# Designing a minibinder against Protein yippee-like

Target, Protein yippee-like from Mesangiospermae: MAGVILPRFYGCYNCRKPVARHDDIVSKYFVAGHRKRAFLFSHVVNVVAGPKEDRRLITGVHMVADVHCSDCGKVLGWRYEKVYEEAHKYKEDKTVLVKYKIVKLDW

Starting binder: GPRFSPEEERRIDAAFDELMDYINEAIRLAARFRAQGDEENSRFFEGIYRRLVNLLEKYGANPADYRQGAREWRAVAREMRARAAQ

Co-folded model of the target and the binder:
């Protein structure tokens, strides 16, 4: 097994269900609301999206849906469902997970 | 995805930590002037806060460009501090 790189997963802070891989981080330099650190991921697993809604975020109004852990239902962040400004389009279809709502799993 | 050397990763992280310090400074200034009833200054520093968060998101997605990012958020920080000194 020399040379095999095992995936580095994050899990839900409440129940540890795996929700995202470290390698799927698009940006480590994100904030969620006032002062809360967050990661932007290209892909997440084992989450359920809530209703889509327009929400005023720091960078403007975006259509987002909260994402919930599939097992315990805790809100972990949001998915960008529609981004209206070209400068922010790279976030569309990507998911923000709030840093204190996820934990490293065994790495 | 592109990988950075450990040394370059430390430099990138340090640059973004500096930006986070400016963001926190802007929040504190906005809150201070709001508590004083000074809406003009409160709105000014809220604007600084939004500009710095926009830079965080922009360069966080392209961290190889962190040197250009640092030039930009340092310019915003200079504007912030010049106003705060008035």
């Amino acid at each position: 097994m020399a040379g095999v790189i095992l995936p580095r997963f994050y899990g839900c802070y409440n129940c540890r269900k795996p929700v995202a891989r470290h390698d799927d981080i698009v940006s480590k330099y994100f904030v969620a609301g006032h002062r809360k650190r967050a990661f932007l991921f290209s892909h997440v697993v084992n989450v359920v999206a809530g209703p889509k809604e327009d929400r005023r975020l720091i960078t403007g109004v975006h259509m987002v849906a909260d994402v919930h852990c599939s097992d315990c239902g805790k809100v972990l962040g949001w998915r960008y469902e529609k981004v209206y400004e070209e400068a922010h389009k790279y976030k569309e279809d990507k998911t923000v997970l709030v840093k204190y709502k996820i934990v490293k799993l065994d790495w | 995805g592109p990988r950075f050397s450990p040394e370059e990763e430390r430099r990138i992280d340090a640059a973004f930590d500096e930006l986070m310090d400016y963001i926190n400074e802007a929040i504190r200034l906005a809150a201070r002037f709001r508590a004083q009833g000074d809406e003009e200054n409160s709105r000014f520093f809220e604007g600084i806060y939004r500009r710095l968060v926009n830079l965080l998101e922009k360069y966080g997605a392209n961290p190889a460009d962190y040197r250009q990012g640092a030039r930009e958020w340092r310019a915003v920080a200079r504007e912030m501090r010049a106003r705060a000194a008035q």

All structures and binding outcomes here are computed predictions, not measurements.

## Around target Ile58, Arg35 and Arg37

Problem 1: Binder Arg50, on helix 2, only grazes target Ile58. What does the swap R50Y do?

Solution: The variant underperforms the starting design in silico, so the start remains the incumbent, the best design so far. Tyr50 rests against Ile58 and binder Asp17 gains a salt bridge to target Arg37, but binder Ile27 and Val53 lose target Arg35 and Val31, respectively. Fitting the ring may disturb packing elsewhere.

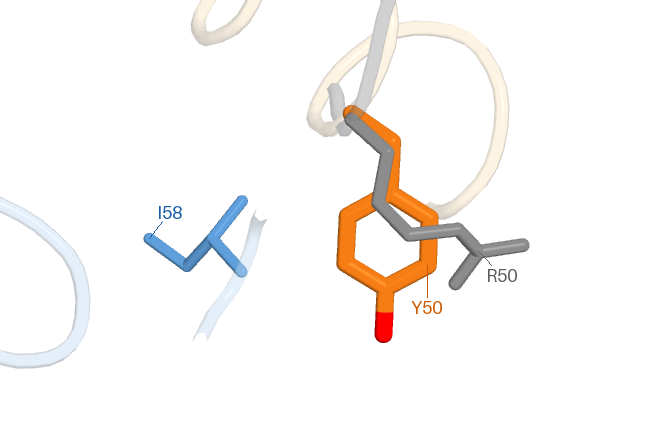
R50Y beside target Ile58, with the old side chain gray, the new one orange and target residues blue. Each close-up shows one of several predicted models, with close polar atoms joined by dashes; only those that persist from model to model count as bonds in the text.

Problem 2: On helix 1, binder Met20 lies against target Val31 and Arg37. How does M20F fare?

Solution: It outperforms the incumbent in silico and is carried forward. Phe20 keeps only the Arg37 contact, but binder Asp17 pairs with that arginine too, and binder Tyr49 touches target His34 and hydrogen-bonds to its backbone. A flat, rigid ring may support the arginine better than flexible methionine does.

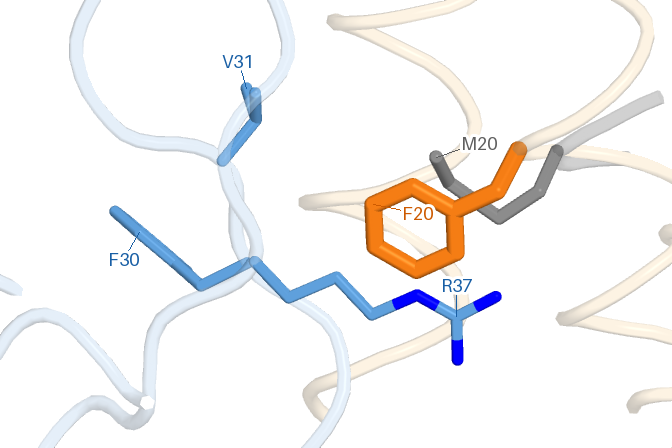
M20F with target Phe30, Val31 and Arg37.

Problem 3: Binder Asn24, on helix 1, touches target Arg35, and binder Arg50 now leans on target Ile58. What follows from N24E+R50M?

Solution: In silico, the pair underperforms. Glu24 touches Arg35 without forming a salt bridge, Met50 hardly reaches Ile58, and binder Val53 loses target Val31. Looser helix 2 packing may be responsible, though neither swap is isolated.

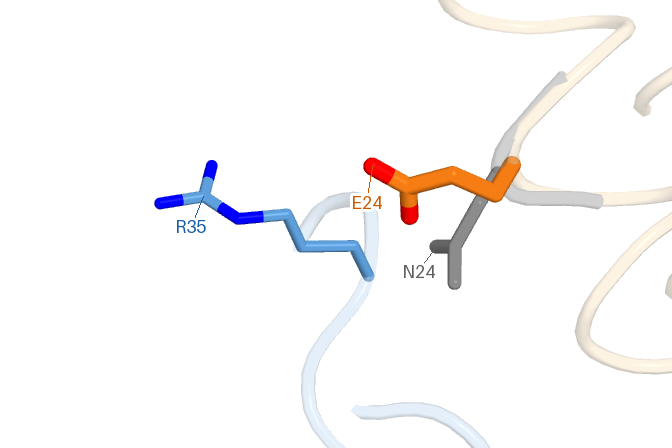
N24E beside target Arg35.

## Target Lys91 and the stretch from Ser27 to Arg37

Problem 4: On helix 2, binder Glu57 contacts target Phe30, forms a salt bridge with target Lys91 and has a backbone hydrogen bond to target Tyr90. What happens with E57V?

Solution: This step underperforms by a wide margin in silico, and no reliable bound arrangement emerges. Valine is short, nonpolar and less suited to helices, so it probably cannot replace glutamate's polar link to Lys91.

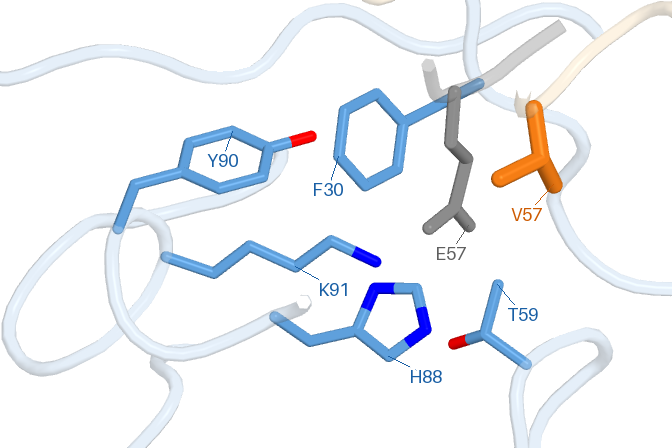
E57V among target Phe30, Tyr90 and Lys91.

Problem 5: Binder Phe20 touches target Arg37. Binder Tyr49, on helix 2, touches target His34 and Ile58 and hydrogen-bonds to the His34 backbone. How does F20M+Y49L compare?

Solution: It underperforms the incumbent in silico. Met20 contacts target Val31 and Arg37, while Leu49 retains only Ile58. Undoing the earlier gain at position 20 could explain the drop, leaving leucine's share uncertain.

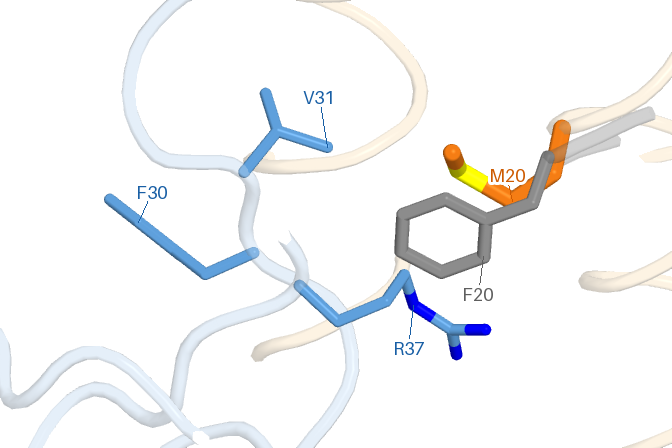
F20M with target Phe30, Val31 and Arg37.

Problem 6: Binder Asp17, on helix 1, pairs with target Arg37, and binder Gly60, on helix 2, makes a backbone hydrogen bond to target Ser27. What does D17W+G60Y do?

Solution: The variant underperforms severely in silico and cannot be placed on the target with confidence. Tyrosine may crowd a close approach that glycine allows, although the bulky tryptophan could also be responsible.

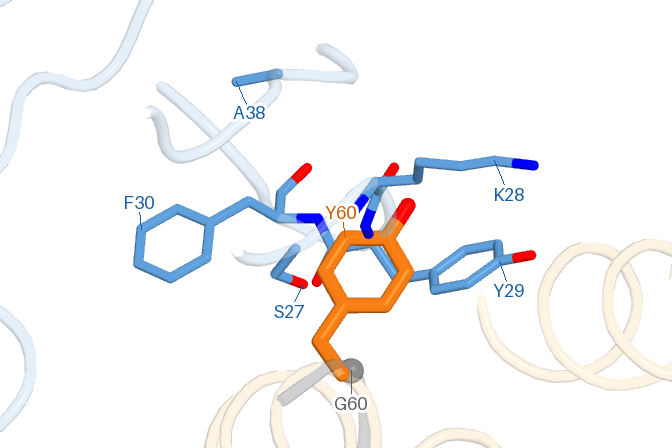
G60Y, laid onto the earlier design's pose, near target Ser27, Lys28, Tyr29 and Phe30.

Problem 7: Binder Phe20 and Arg50 rest on target Arg37 and Ile58, respectively. What comes of F20V+R50P?

Solution: Together they greatly underperform in silico. Val20 still touches Arg37, Pro50 only brushes Ile58, and binder Tyr49 loses its hydrogen bond to target His34. Proline lacks the backbone NH that a helix needs and may distort helix 2, while valine offers less surface than phenylalanine.

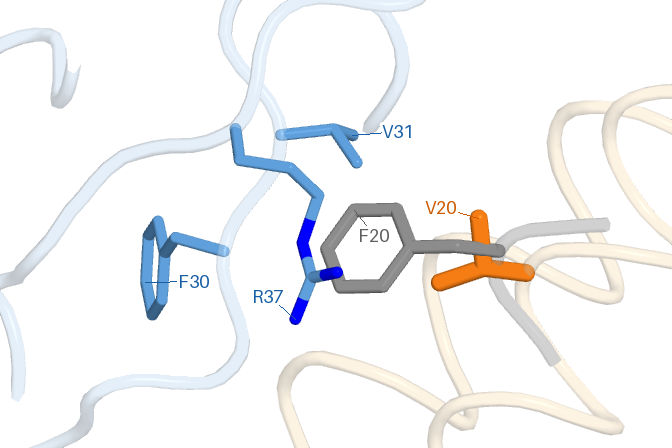
F20V with target Phe30, Val31 and Arg37.

Problem 8: Binder Ile12, on helix 1, touches target Tyr29, while binder Glu57 engages target Phe30, Tyr90 and Lys91. How does I12Y+E57H fare?

Solution: It roughly matches the incumbent in silico and is not kept. Tyr12 stays on Tyr29. His57 keeps all three partners, hydrogen-bonding to Lys91 and also to the backbone of target Val31, while binder Asp17 loses its salt bridge. Histidine's polar contacts may stand in for glutamate's, unless Tyr12 masks a cost.

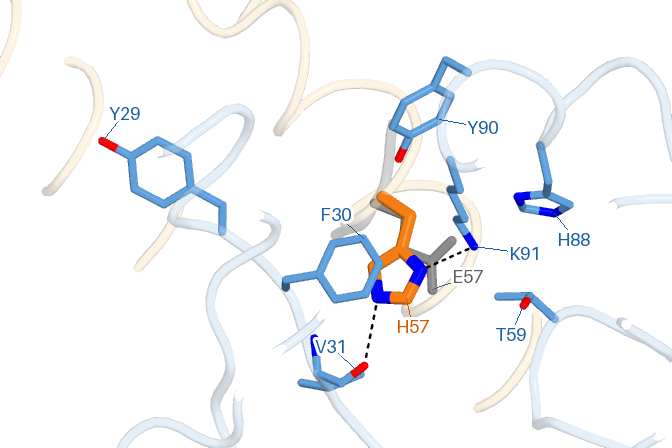
E57H among target Phe30, Val31, Tyr90 and Lys91.

Problem 9: Binder Glu57 again starts against target Phe30, Tyr90 and Lys91. What is the effect of E57P?

Solution: Proline underperforms heavily in silico, leaving no dependable model of the complex. It cannot pair with Lys91 and probably bends helix 2 as well.

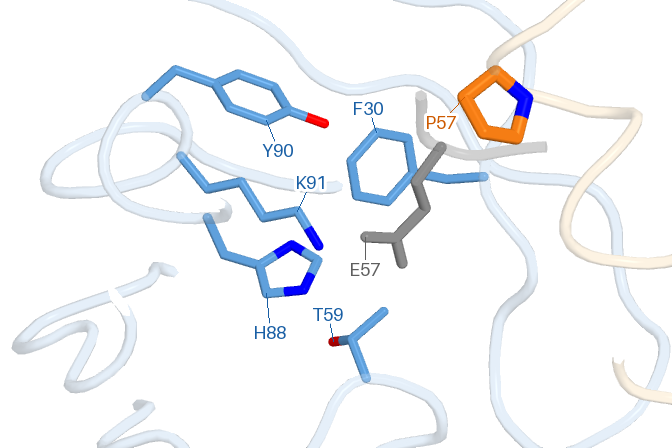
E57P among target Phe30, Tyr90 and Lys91.

Problem 10: Binder Asp17 forms a salt bridge with target Arg37. What does D17M change?

Solution: The result is about level in silico, and the incumbent stays. Met17 lies against Arg37 and binder Phe20 adds target Tyr29 and Val31, while binder Asp13 loses its salt bridge to target Lys28 and binder Tyr49 leaves target His34. New packing seems to offset lost polar contacts.

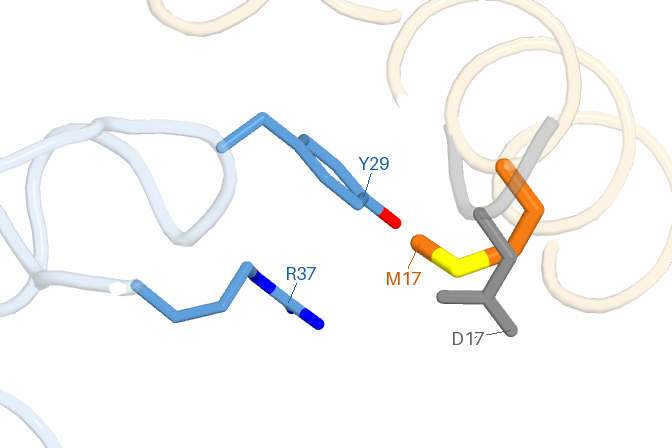
D17M with target Tyr29 and Arg37.

Problem 11: Binder Phe20 sits on target Arg37, and binder Pro63, in a loop, skims target Tyr29. How does F20S+P63I compare?

Solution: In silico it underperforms badly, with no trustworthy placement on the target. Small, polar serine probably leaves a gap where the ring was, and replacing proline may also loosen the loop.

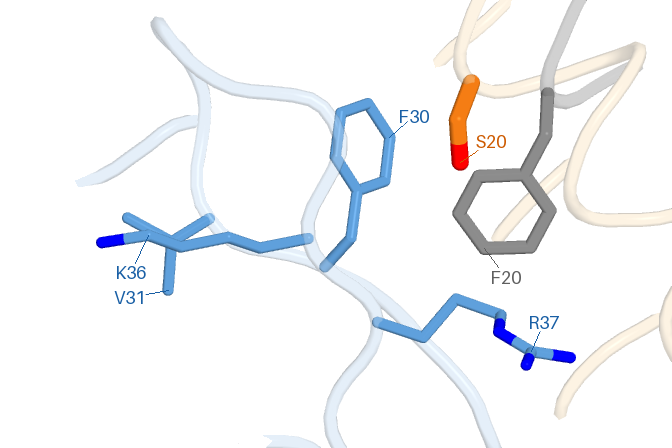
F20S with target Phe30, Val31, Lys36 and Arg37.

## Around target His34 and Tyr90

Problem 12: Binder Tyr49 contacts target Ile58 and His34, with a hydrogen bond to the latter's backbone. Farther along helix 2, binder Ala61 touches target Tyr90. What does Y49V+A61I do?

Solution: The pair outperforms in silico and joins M20F in the new incumbent. Val49 keeps only Ile58, Ile61 rests on Tyr90, and binder Phe20 now also reaches target Tyr29 and Val31. Isoleucine may cover Tyr90 more fully, or the smaller valine may let the helices settle differently. Neither swap can take sole credit.

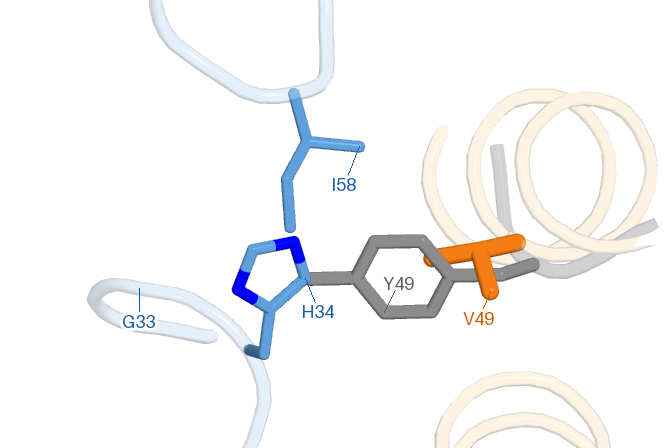
Y49V with target Gly33, His34 and Ile58.

Problem 13: Binder Ile27, on helix 1, leans on target His34. What happens with I27V?

Solution: This step performs much like the incumbent in silico and is not adopted. Val27 touches target His34 and Arg35, and binder Asn24 regains Arg35. Isoleucine's extra carbon appears to matter little.

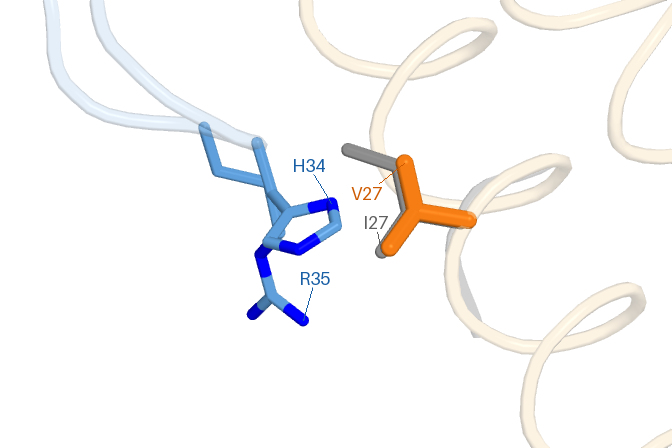
I27V beside target His34 and Arg35.

## Around target Lys28, Tyr29 and Val31

Problem 14: Binder Glu9, on helix 1, forms a salt bridge with target Lys28, and binder Asn54, on helix 2, grazes target Thr59 and His88. How does E9Q+N54L fare?

Solution: It is close to a tie in silico, so the incumbent stands. Gln9 hydrogen-bonds to target Tyr29 and Leu54 settles against Thr59, while binder positions 9 and 13 both lose their salt bridges to Lys28. Those bridges may contribute little, or the new contacts may compensate.

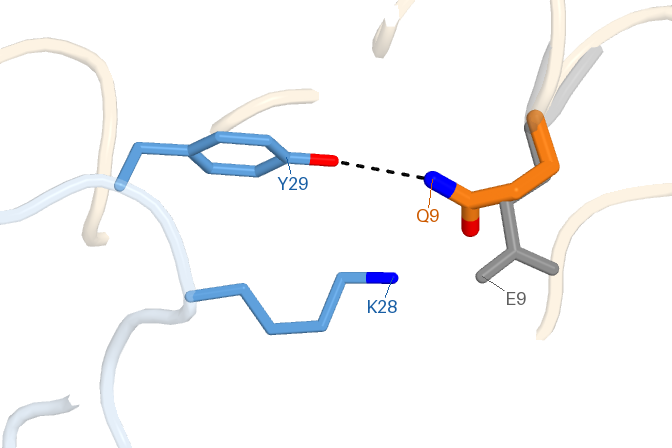
E9Q beside target Lys28 and Tyr29.

Problem 15: On helix 2, binder Val53 nestles against target Val31 and Ile58, while binder Glu57 touches target Phe30 and pairs with target Lys91. What follows from V53I+E57K?

Solution: The variant underperforms sharply in silico, and its bound position is unresolved. Lys57 would put a positive charge near Lys91, making repulsion a likely cause, though the larger Ile53 might add crowding.

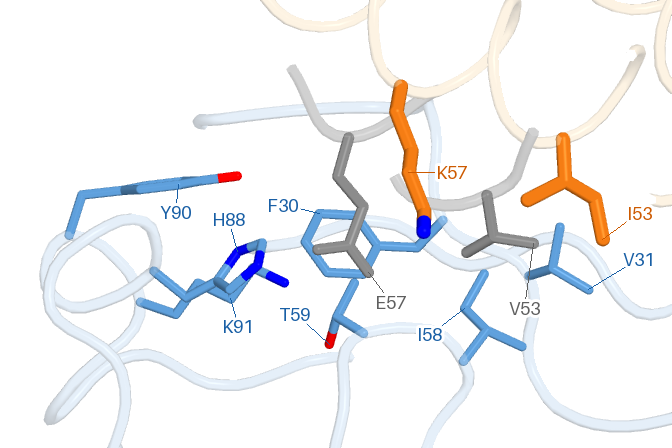
V53I+E57K among target Phe30, Val31, Ile58 and Lys91.

Problem 16: Binder Phe20 spans target Tyr29, Val31 and Arg37, and binder Arg50 only skims target Ile58. What does F20E+R50V do?

Solution: These swaps underperform in silico. Glu20 forms a salt bridge with Arg37 but gives up Tyr29 and Val31, and Val50 scarcely meets Ile58. The charge pair probably does not repay the lost ring, though losing Arg50 may also count.

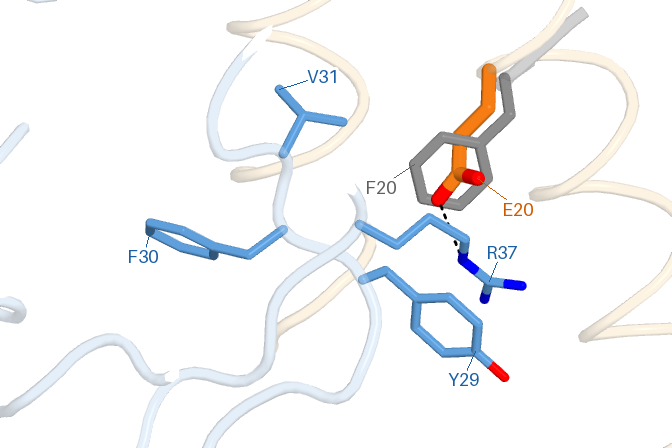
F20E with target Tyr29, Phe30, Val31 and Arg37.

Problem 17: Binder Glu9 pairs with target Lys28. What does E9Q do alone?

Solution: Performance in silico is essentially unchanged, and Glu9 stays. Gln9 trades the salt bridge for a hydrogen bond to target Tyr29, suggesting that either polar contact serves.

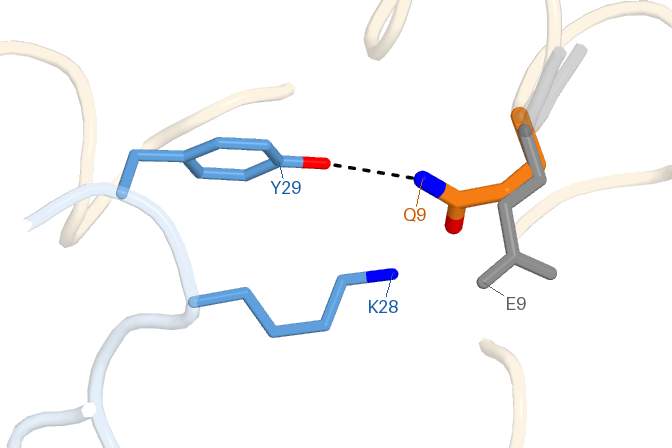
E9Q with target Lys28 and Tyr29.

Problem 18: Binder Phe16, on helix 1, lies against target Tyr29. How does F16I compare?

Solution: It underperforms the incumbent by a large margin in silico. Ile16 still touches Tyr29, but binder Phe20 loses that residue, and binder Val53 and Leu56 both lose target Val31. The ring seems to organize packing across both helices in a way that branched isoleucine cannot.

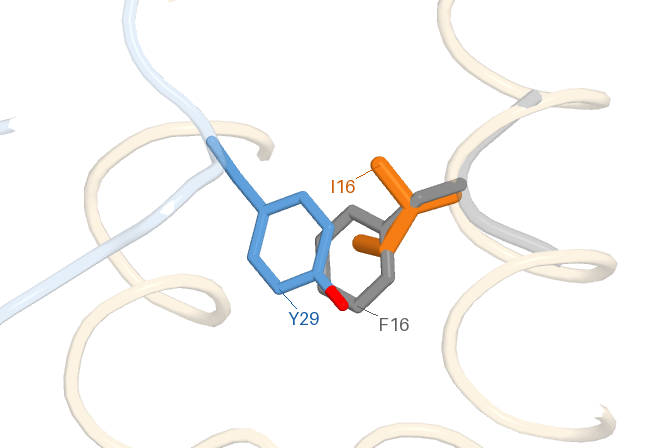
F16I beside target Tyr29.

Problem 19: Binder Val53 contacts target Val31 and Ile58, and binder Asn54 brushes target Thr59 and His88. What comes of V53E+N54M?

Solution: In silico, this step greatly underperforms. Glu53 remains against Val31 and Ile58, while Met54 finds no consistent partner. Burying a charge between nonpolar side chains is the likely cost, although the two swaps are not separated.

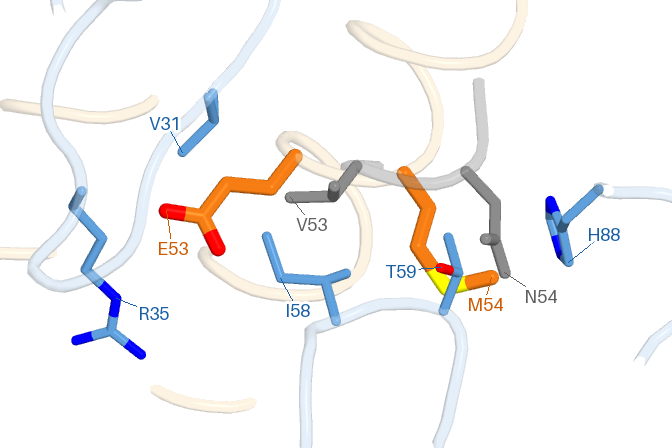
V53E+N54M among target Val31, Ile58, Thr59 and His88.

## What the target wants from a binder

The best design carries M20F+Y49V+A61I. It far outperforms the start in silico, and its interface is predicted with confidence.

Final binder: GPRFSPEEERRIDAAFDELFDYINEAIRLAARFRAQGDEENSRFFEGIVRRLVNLLEKYGINPADYRQGAREWRAVAREMRARAAQ

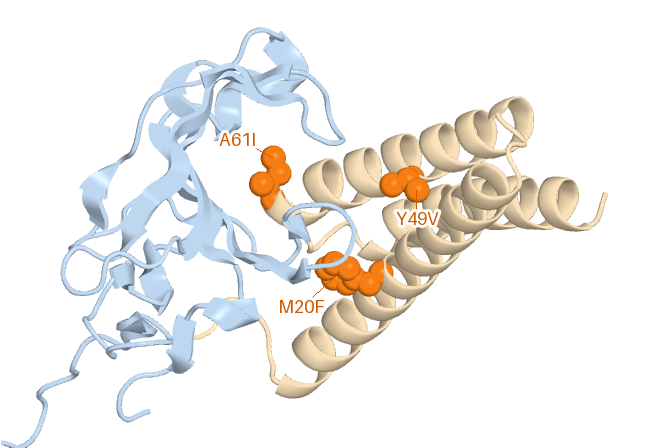
The whole final complex, with the target pale blue, the binder pale orange and side chains that differ from the start as orange spheres.

On binder helix 1, the predictions favor phenylalanine at both 16 and 20, covering target Tyr29, Val31 and Arg37. Single swaps support both choices.

On helix 2, they favor a nonpolar face: binder Val49 on target Ile58, binder Val53 between target Val31 and Ile58, and binder Ile61 on target Tyr90. Val49 and Ile61 are supported only as a pair. Binder Leu56 spans target Tyr29 to Val31 but is never varied. Binder position 57 appears to need a polar side chain that can bond to target Lys91, either glutamate or possibly histidine.

Binder positions 9, 17 and 27 look more forgiving, accepting glutamine, methionine and valine, respectively, so a modelled salt bridge is not always essential.

The predictions argue against isoleucine at binder position 16, tyrosine at 50, and valine or proline at 57. Less directly, paired swaps warn against small or charged residues at 20, proline at 50, a negative charge at 53, lysine at 57 and bulk at 60, where glycine's backbone meets target Ser27.